Designing an antibody against a bacterial GIY-YIG nuclease family protein

How do you bind a surface that is both charged and greasy? On this bacterial GIY-YIG nuclease family protein, lysines, arginines and acidic residues mingle with aromatic rings across helices, strands and loops. An antibody has to cover the nonpolar parts while finding partners for the charges it buries.

Here is the target: MPHSESKIKTDIKAYVRKEAGPYKSWYIGVTNDPERRLFVEHGVQKENGWWIYRGATSAAVARKVEEHFINLGMDGAPGGGDEKSDVVYAYKKTSRTKP

And here is our starting antibody Fv: VH: QVQLVQSGAEVKKPGSSVKVSCRASGGTFNDYRISWVRQAPGQGLEWMGGILPSSGTTHYAQKFQGRVTITADASTSTAYMELSSLRSEDTAVYYCARSPDFPGGWYDGGDSYLAYWGQGTLVTVSS VL: AIRMTQSPSSVSASVGDRVTITCRASQSILIFLAWYQQKPGKAPKLLIYSADSLQSGVPSRFSGSGSGTDFTLTISSLQPEDFATYYCQQYYSNPLTFGPGTKVDIK

Co-folded model of the target and the binder:
């Protein structure tokens, strides 16, 4: 289900605050396949990891959210993804994850 | 469309056990937490515990720790809740409920709201 | 465990009235709050998640608001089918806990 820019920002912020982690301990990105990206490519643990993803109304909205959190201090690769990358994702980095 | 269908009503004697089943359809079984919630007559809702089928990881409310066992069988897309050492105050409707389609994960995937509910199973404990 | 309270315990209202139900958590739960409707003899039905997000298929007369410890469910124009008991529930941490319920009766 696609979400507005404002709702996605609110949700990601709430998840970060729940874990009391600083933004710099988190990674954010955009993708068209969040399950492969998170659990296979980044190595996030689905069950024991701290992660969230949300479908945005467009790839442009997804990138705006990504840029917003990078500016707040999350790790990320600005300008990643393509026109089909309308999912924003974030995860808390650990010794096992691969940014 | 996600559906949860529970086993039928049961009448049990004090000191016995009950095992309620919850068969899920219309989605991927392994990826979504199944919780068990009970409601005594005229009372509110009480979370008992839950399971994430992919890992088998369980959490139980402290009140039920030691008496409840929650399991899942991926081959039949069915979760089970077994409550032992039954007492009359265990008379209640027992619901299974499933977390929403993937909103995100947190530690152990456990703190989700309950998007889909089974029809409930009345368990009556009487001598 | 996080204690949830609700107010009022019951309310009688006429069709067309605005009904407001409040829910309070014993500690901040941020936005991790859901609302459920339960009719007699039936399972609960999810209405609202993340404090203010309407579940698919739920009529737009239902809305939620709040964050932290104080939350509100509003029915903007009460309908006959809204006779039910309403529960809030936190999902900030285990154990998941529910409010005691608010019974809405149609006058």
């Amino acid at each position: 289900m696609p979400h507005s820019e404002s709702k996605i920002k609110t949700d990601i912020k709430a998840y970060v605050r729940k874990e009391a982690g600083p933004y710099k301990s988190w990674y954010i990105g955009v993708t068209n396949d969040p399950e492969r990206r998170l659990f296979v490519e980044h190595g996030v643990q689905k069950e024991n990891g701290w992660w969230i993803y949300r479908g945005a109304t467009s790839a442009a909205v997804a990138r705006k959210v990504e840029e917003h959190f990078i500016n707040l201090g999350m790790d990320g690769a600005p300008g990643g993804g393509d026109e089909k990358s309308d999912v924003v994702y974030a995860y808390k980095k650990t010794s096992r994850t691969k940014p | 469309q996600v559906q949860l269908v529970q086993s039928g009503a049961e009448v049990k004697k004090p000191g016995s056990s009950v095992k309620v089943s919850c068969r899920a359809s219309g989605g991927t079984f392994n990826d979504y937490r199944i919780s068990w919630v009970r409601q005594a007559p005229g009372q509110g809702l009480e979370w008992m515990g839950g399971i994430l089928p992919s890992s088998g990881t369980t959490h139980y409310a402290q009140k039920f720790q030691g008496r409840v066992t929650i399991t899942a069988d991926a081959s039949t897309s069915t979760a089970y809740m077994e409550l032992s050492s039954l007492r009359s105050e265990d008379t209640a409707v027992y619901y299974c409920a499933r977390s929403p389609d993937f909103p995100g994960g947190w530690y152990d995937g456990g703190d989700s709201y309950l998007a889909y509910w089974g029809q409930g199973t009345l368990v009556t404990v009487s001598s | 465990a996080i204690r949830m309270t609700q107010s009022p315990s019951s309310v009688s209202a006429s069709v067309g009235d605005r009904v407001t139900i409040t829910c309070r958590a014993s500690q901040s739960i941020l936005i991790f709050l859901a609302w459920y409707q339960q009719k007699p003899g039936k399972a609960p039905k999810l209405l609202i998640y993340s404090a203010d997000s309407l579940q698919s298929g739920v009529p737009s007369r239902f809305s939620g608001s709040g964050s932290g410890t104080d939350f509100t469910l509003t029915i903007s124009s009460l309908q006959p089918e809204d006779f039910a008991t309403y529960y809030c529930q936190q999902y900030y941490s285990n154990p998941l806990t529910f409010g005691p319920g608010t019974k809405v009766d149609i006058k």

Numbering runs sequentially along each chain, with no antibody scheme. Every structure and binding effect here comes from computation, and none from measurement.

At the outset, light CDR-L1 lies against the target's helical A14, Y15, R17 and K18. Heavy CDR-H3 reaches the strand from W51 to R54, while heavy CDR-H1 and CDR-H2 meet the target's loop residues K46 and E47. Each trial mutates the best design so far, which we call the template.

Trial 1. We begin with heavy P103→K / heavy D108→F / light Y49→Q, and predicted binding is reduced. Heavy P103, in CDR-H3, had a backbone hydrogen bond to target R54, while the other positions contributed little contact. The variant has no reliable pose. Lysine near that arginine might be unwelcome, but we cannot separate the mutations.

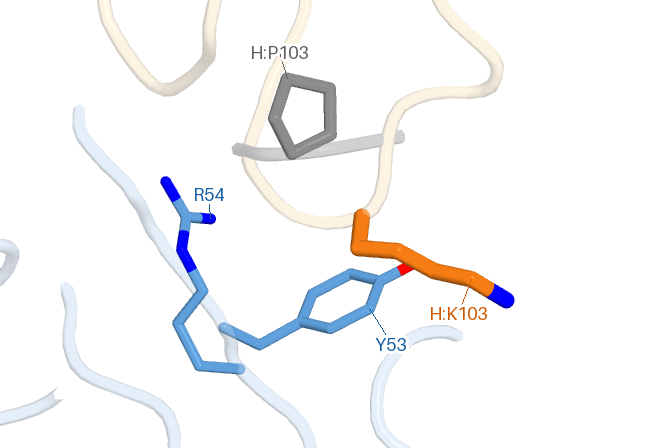
Heavy P103→K near target Y53 and R54, with the old side chain gray, the new one orange and target residues blue. Throughout, dashed lines are the polar contacts of just the one model drawn; only those that persist from model to model count as bonds in the text.

Trial 2. With heavy G104→A / light L30→R, predicted binding is sharply reduced. Heavy G104 only grazed the target strand, whereas light L30 rested against target A14, R17 and K18. No dependable complex emerges. Arginine would bring positive charge to an already positive patch, and alanine could restrict the loop's backbone; either might matter.

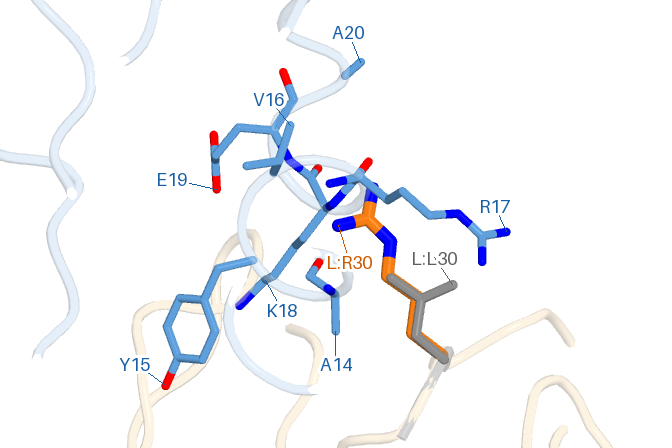
Light L30→R, overlaid on the template's pose, beside the target stretch from A14 to A20.

Trial 3. Light F32→W, on its own, leaves predicted binding greatly reduced. This CDR-L1 phenylalanine nestled against target A14, Y15 and K18, and with tryptophan the docking becomes uncertain. Both are aromatic, so the likely difficulty is fitting the larger ring system.

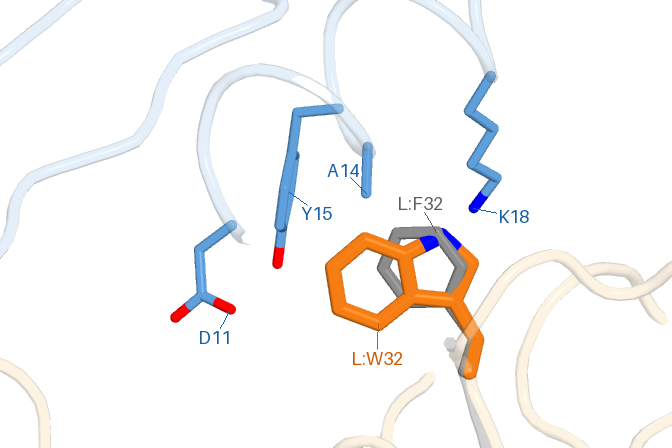
Light F32→W, overlaid on the template's pose, with target D11, A14, Y15 and K18.

Trial 4. Next comes heavy T57→I / light F32→R, and predicted binding is strongly reduced. Heavy T57 merely brushed target E47, while light F32 would now trade its ring for a positive charge beside target K18. We get no trustworthy pose. Both replacements suggest a preference for phenylalanine, though the heavy mutation may contribute here.

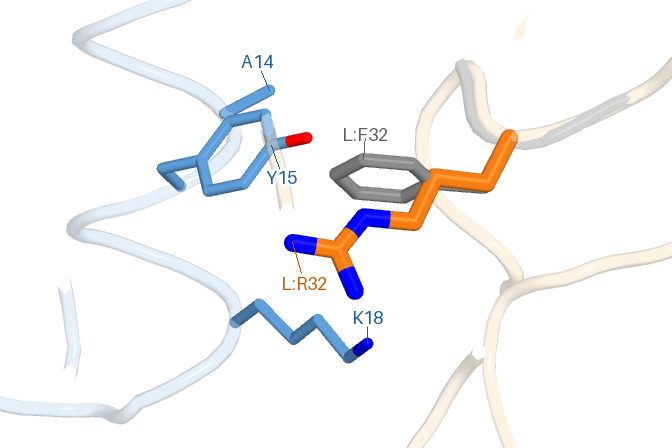
Light F32→R, overlaid on the template's pose, with target A14, Y15 and K18.

Trial 5. Predicted binding is reduced by heavy P103→T alone. Proline's hydrogen bond to target R54 used the backbone, which threonine also offers, yet the variant cannot be placed with confidence. Perhaps this template relies on proline to shape the loop.

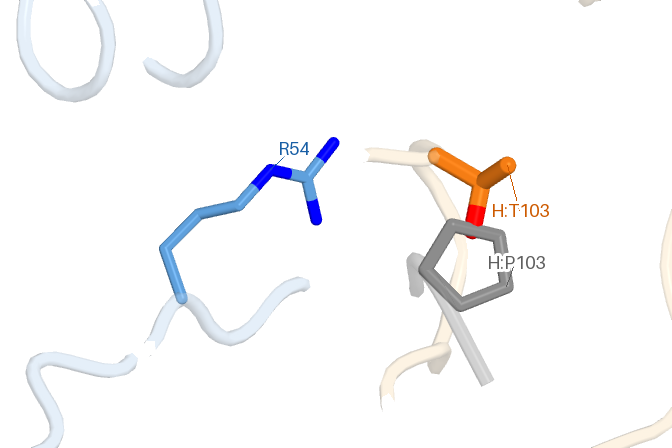
Heavy P103→T beside target R54.

Trial 6. For light L30→V, predicted binding is much reduced, and the pose is unresolved. Valine is still nonpolar, but it is shorter and branches nearer the backbone. We can infer that leucine's reach and shape suit target A14 and the hydrocarbon stems of R17 and K18.

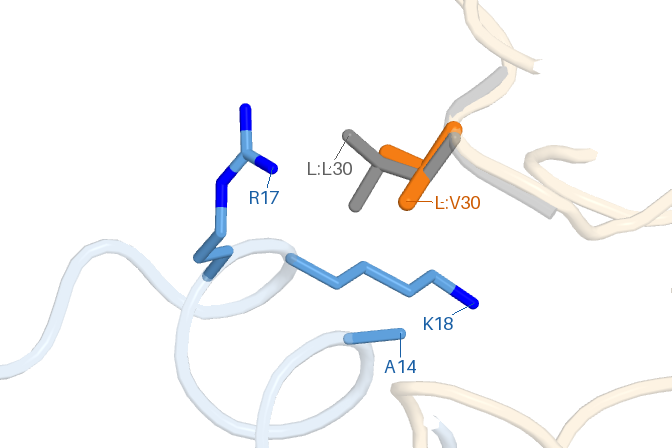
Light L30→V, overlaid on the template's pose, with target A14, R17 and K18.

Trial 7. Now take heavy L52→Y / heavy S99→L / heavy Y107→R / light D52→E: predicted binding is improved. Heavy Y52 leans on target E47 as leucine did, and heavy 99 makes no lasting contact either way. Heavy 107 gives up packing against target W50 and only skims N48 and G49. Light 52 loses its salt bridge to target K7. These contacts do not explain the gain, but all four mutations enter the template.

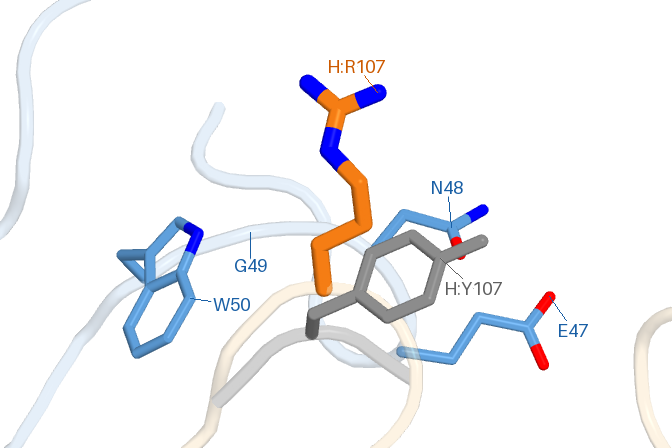
Heavy Y107→R near target E47, N48, G49 and W50.

Trial 8. Heavy Y52→D / heavy S55→N / heavy D101→G / light S50→I gives greatly reduced predicted binding, in a different pose. Heavy 52 and 55 lose their packing and hydrogen bond with target E47, which an aspartate could repel. Heavy 101 remains marginal. Light S50 had hydrogen bonds to target K7 and R54; isoleucine keeps a backbone bond to R54 and settles against Y15 and I52. That new packing apparently cannot offset the losses.

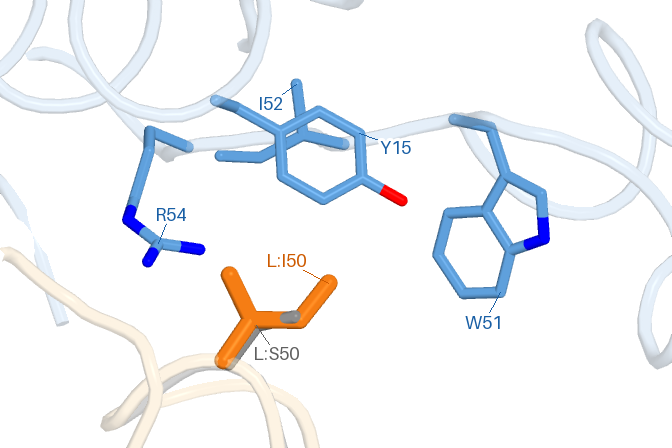
Light S50→I, with the old binder overlaid on the new pose, near target Y15, W51, I52 and R54.

Trial 9. When we make light S50→N alone, predicted binding is steeply reduced and no convincing pose remains. Asparagine can form hydrogen bonds too, so polarity is not enough. This CDR-L2 position, between target K7 and R54, may simply need something small.

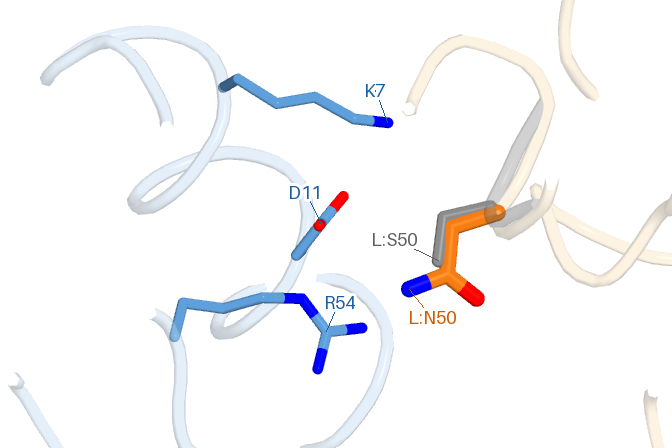
Light S50→N, overlaid on the template's pose, with target K7, D11 and R54.

Trial 10. Under heavy D31→Q / light L30→F / light S50→R, predicted binding is heavily reduced, with no reliable placement. Glutamine removes the charge behind heavy D31's salt bridge to target K46. Phenylalanine reshapes the contact with target R17 and K18, and arginine puts bulk and positive charge near target K7 and R54. Any of these could be responsible.

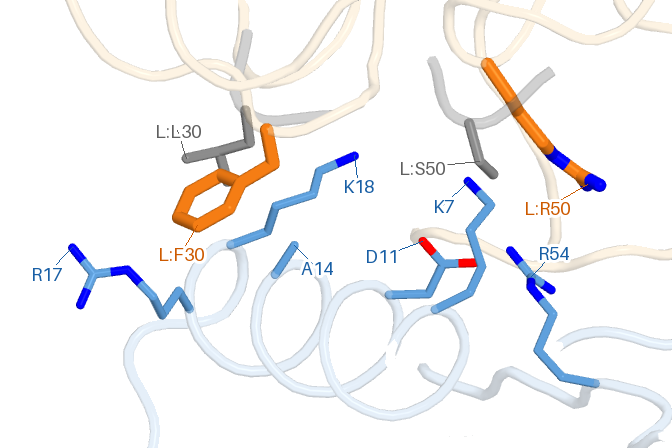
Light L30→F / light S50→R with target K7, D11, A14, R17, K18 and R54.

Trial 11. We turn to light Y49→D, and predicted binding is improved. This framework position exchanges a hydrogen bond to target H3 for a salt bridge to target K7, and heavy R107 gains packing against target N48. With only one mutation, the aspartate gets the credit, plausibly for complementing a positive patch. It joins the template.

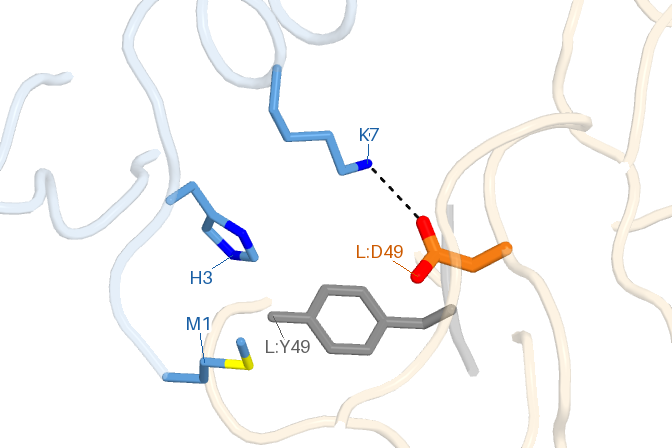
Light Y49→D near target M1, H3 and K7.

Trial 12. With heavy F102→L / heavy P103→T / heavy S112→D, predicted binding is improved. Heavy 102 moves from target Y53 and R54 to K46 and W51. Heavy 103 leaves target W51 to lie against Y53, pairing backbone to backbone with it and hydrogen bonding to R54. Heavy 112 makes no steady contact before or after. Light I31 gains packing on target T10 and D11, although the salt bridges from light D49 to target K7 and heavy D111 to target R54 disappear. We carry all three forward. Threonine hurt in trial 5, so its effect seems to depend on its surroundings.

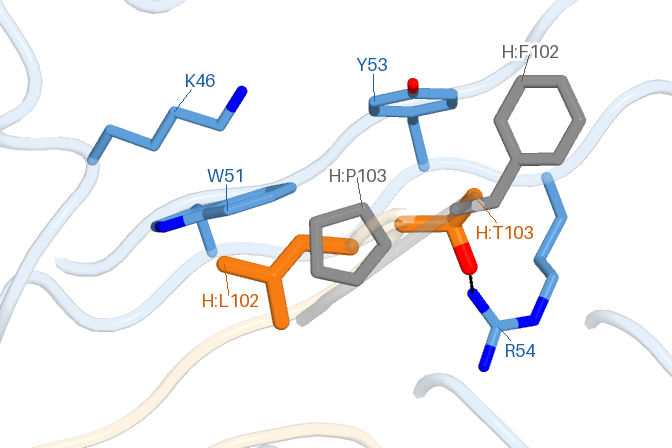
Heavy F102→L / heavy P103→T, with the old binder overlaid on the new pose, near target K46, W51, Y53 and R54.

Trial 13. After heavy S55→D / heavy D111→Y, predicted binding is sharply reduced. Heavy 55 loses its hydrogen bond to target E47, possibly through repulsion between acids, and heavy 111 loses its bond to target Y15. The pose shifts, breaking heavy T103's backbone bonds to the target strand. Light D49 regains its salt bridge to target K7, which evidently is not enough.

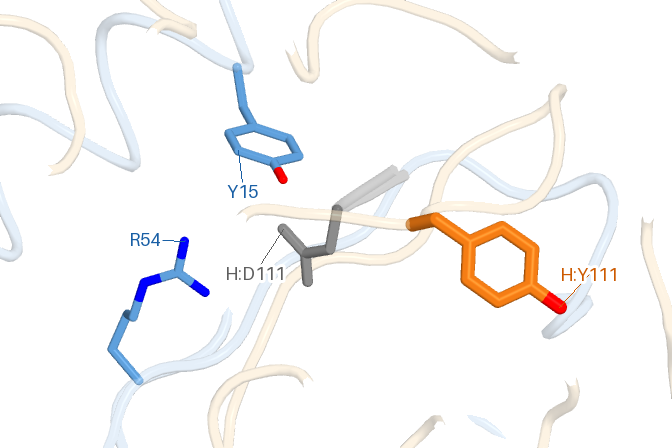
Heavy D111→Y near target Y15 and R54.

Trial 14. Heavy A115→F / light N94→D yields improved predicted binding. Neither position, in CDR-H3 and CDR-L3 respectively, holds a steady target contact before or after, so the effect is presumably indirect. The pose shifts: heavy D31 gains a salt bridge to target K46, heavy L102 swaps target W51 for K18, and heavy W106 meets target D11, while heavy T103 releases target Y53. Both mutations are kept.

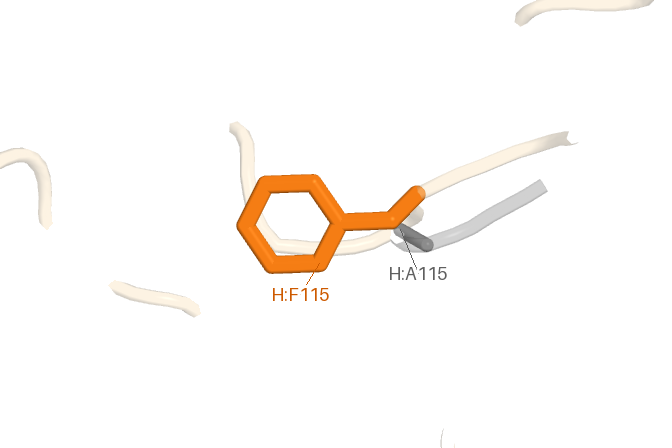
Heavy A115→F, with no target residue near enough to be drawn.

Trial 15. For heavy R107→I / light Y92→E, predicted binding is greatly reduced, and we lose any credible pose. By now heavy R107 had a salt bridge to target E35 and lay against W51, despite the like charge of K46 nearby. Isoleucine cannot make that bridge. Light Y92 had packing and a backbone hydrogen bond with target K18, and glutamate offers opposite charge but no ring. We cannot apportion the loss.

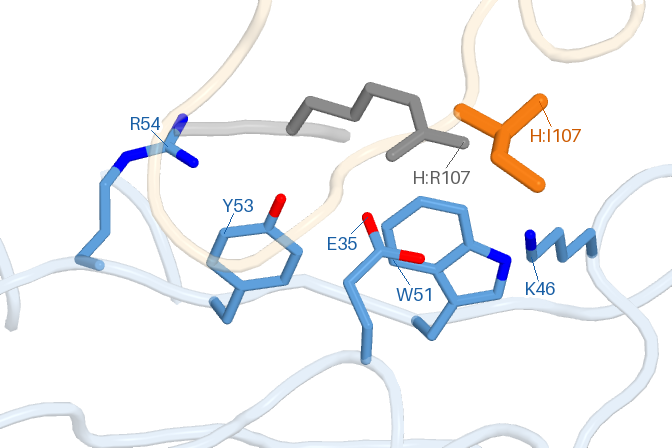
Heavy R107→I, overlaid on the template's pose, with target E35, K46, W51, Y53 and R54.

The best design is therefore the one from trial 14, with a confidently modelled interface and predicted binding greatly improved over the start.

Its sequence is: VH: QVQLVQSGAEVKKPGSSVKVSCRASGGTFNDYRISWVRQAPGQGLEWMGGIYPSSGTTHYAQKFQGRVTITADASTSTAYMELSSLRSEDTAVYYCARLPDLTGGWRDGGDDYLFYWGQGTLVTVSS VL: AIRMTQSPSSVSASVGDRVTITCRASQSILIFLAWYQQKPGKAPKLLIDSAESLQSGVPSRFSGSGSGTDFTLTISSLQPEDFATYYCQQYYSDPLTFGPGTKVDIK

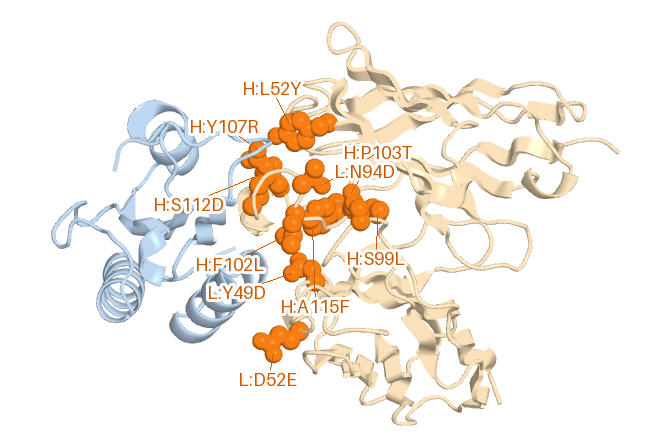
The whole final complex, with the target pale blue, the binder pale orange and side chains that differ from the start as orange spheres.

So what does this target want? Along its A14 to K18 stretch, the predictions favor closely fitted nonpolar side chains: light L30 and F32, supported by light I31, light Y92 and heavy L102. Near target K7 they favor a small serine at light 50 and aspartate at light 49, although that salt bridge does not persist.

In the final model, heavy W106, R107 and D108 hold the target strand, supplying a large ring, a positive partner for target E35 and hydrogen bonds. Heavy D31 pairs with target K46, while target E47 takes packing from heavy Y52 and hydrogen bonds from the hydroxyls of heavy S55 and T57.

The predictions argue against resizing light 30, 32 or 50. More tentatively, since those mutations came in groups, they disfavor acids beside target E47 and added positive charge beside target K18 or R54.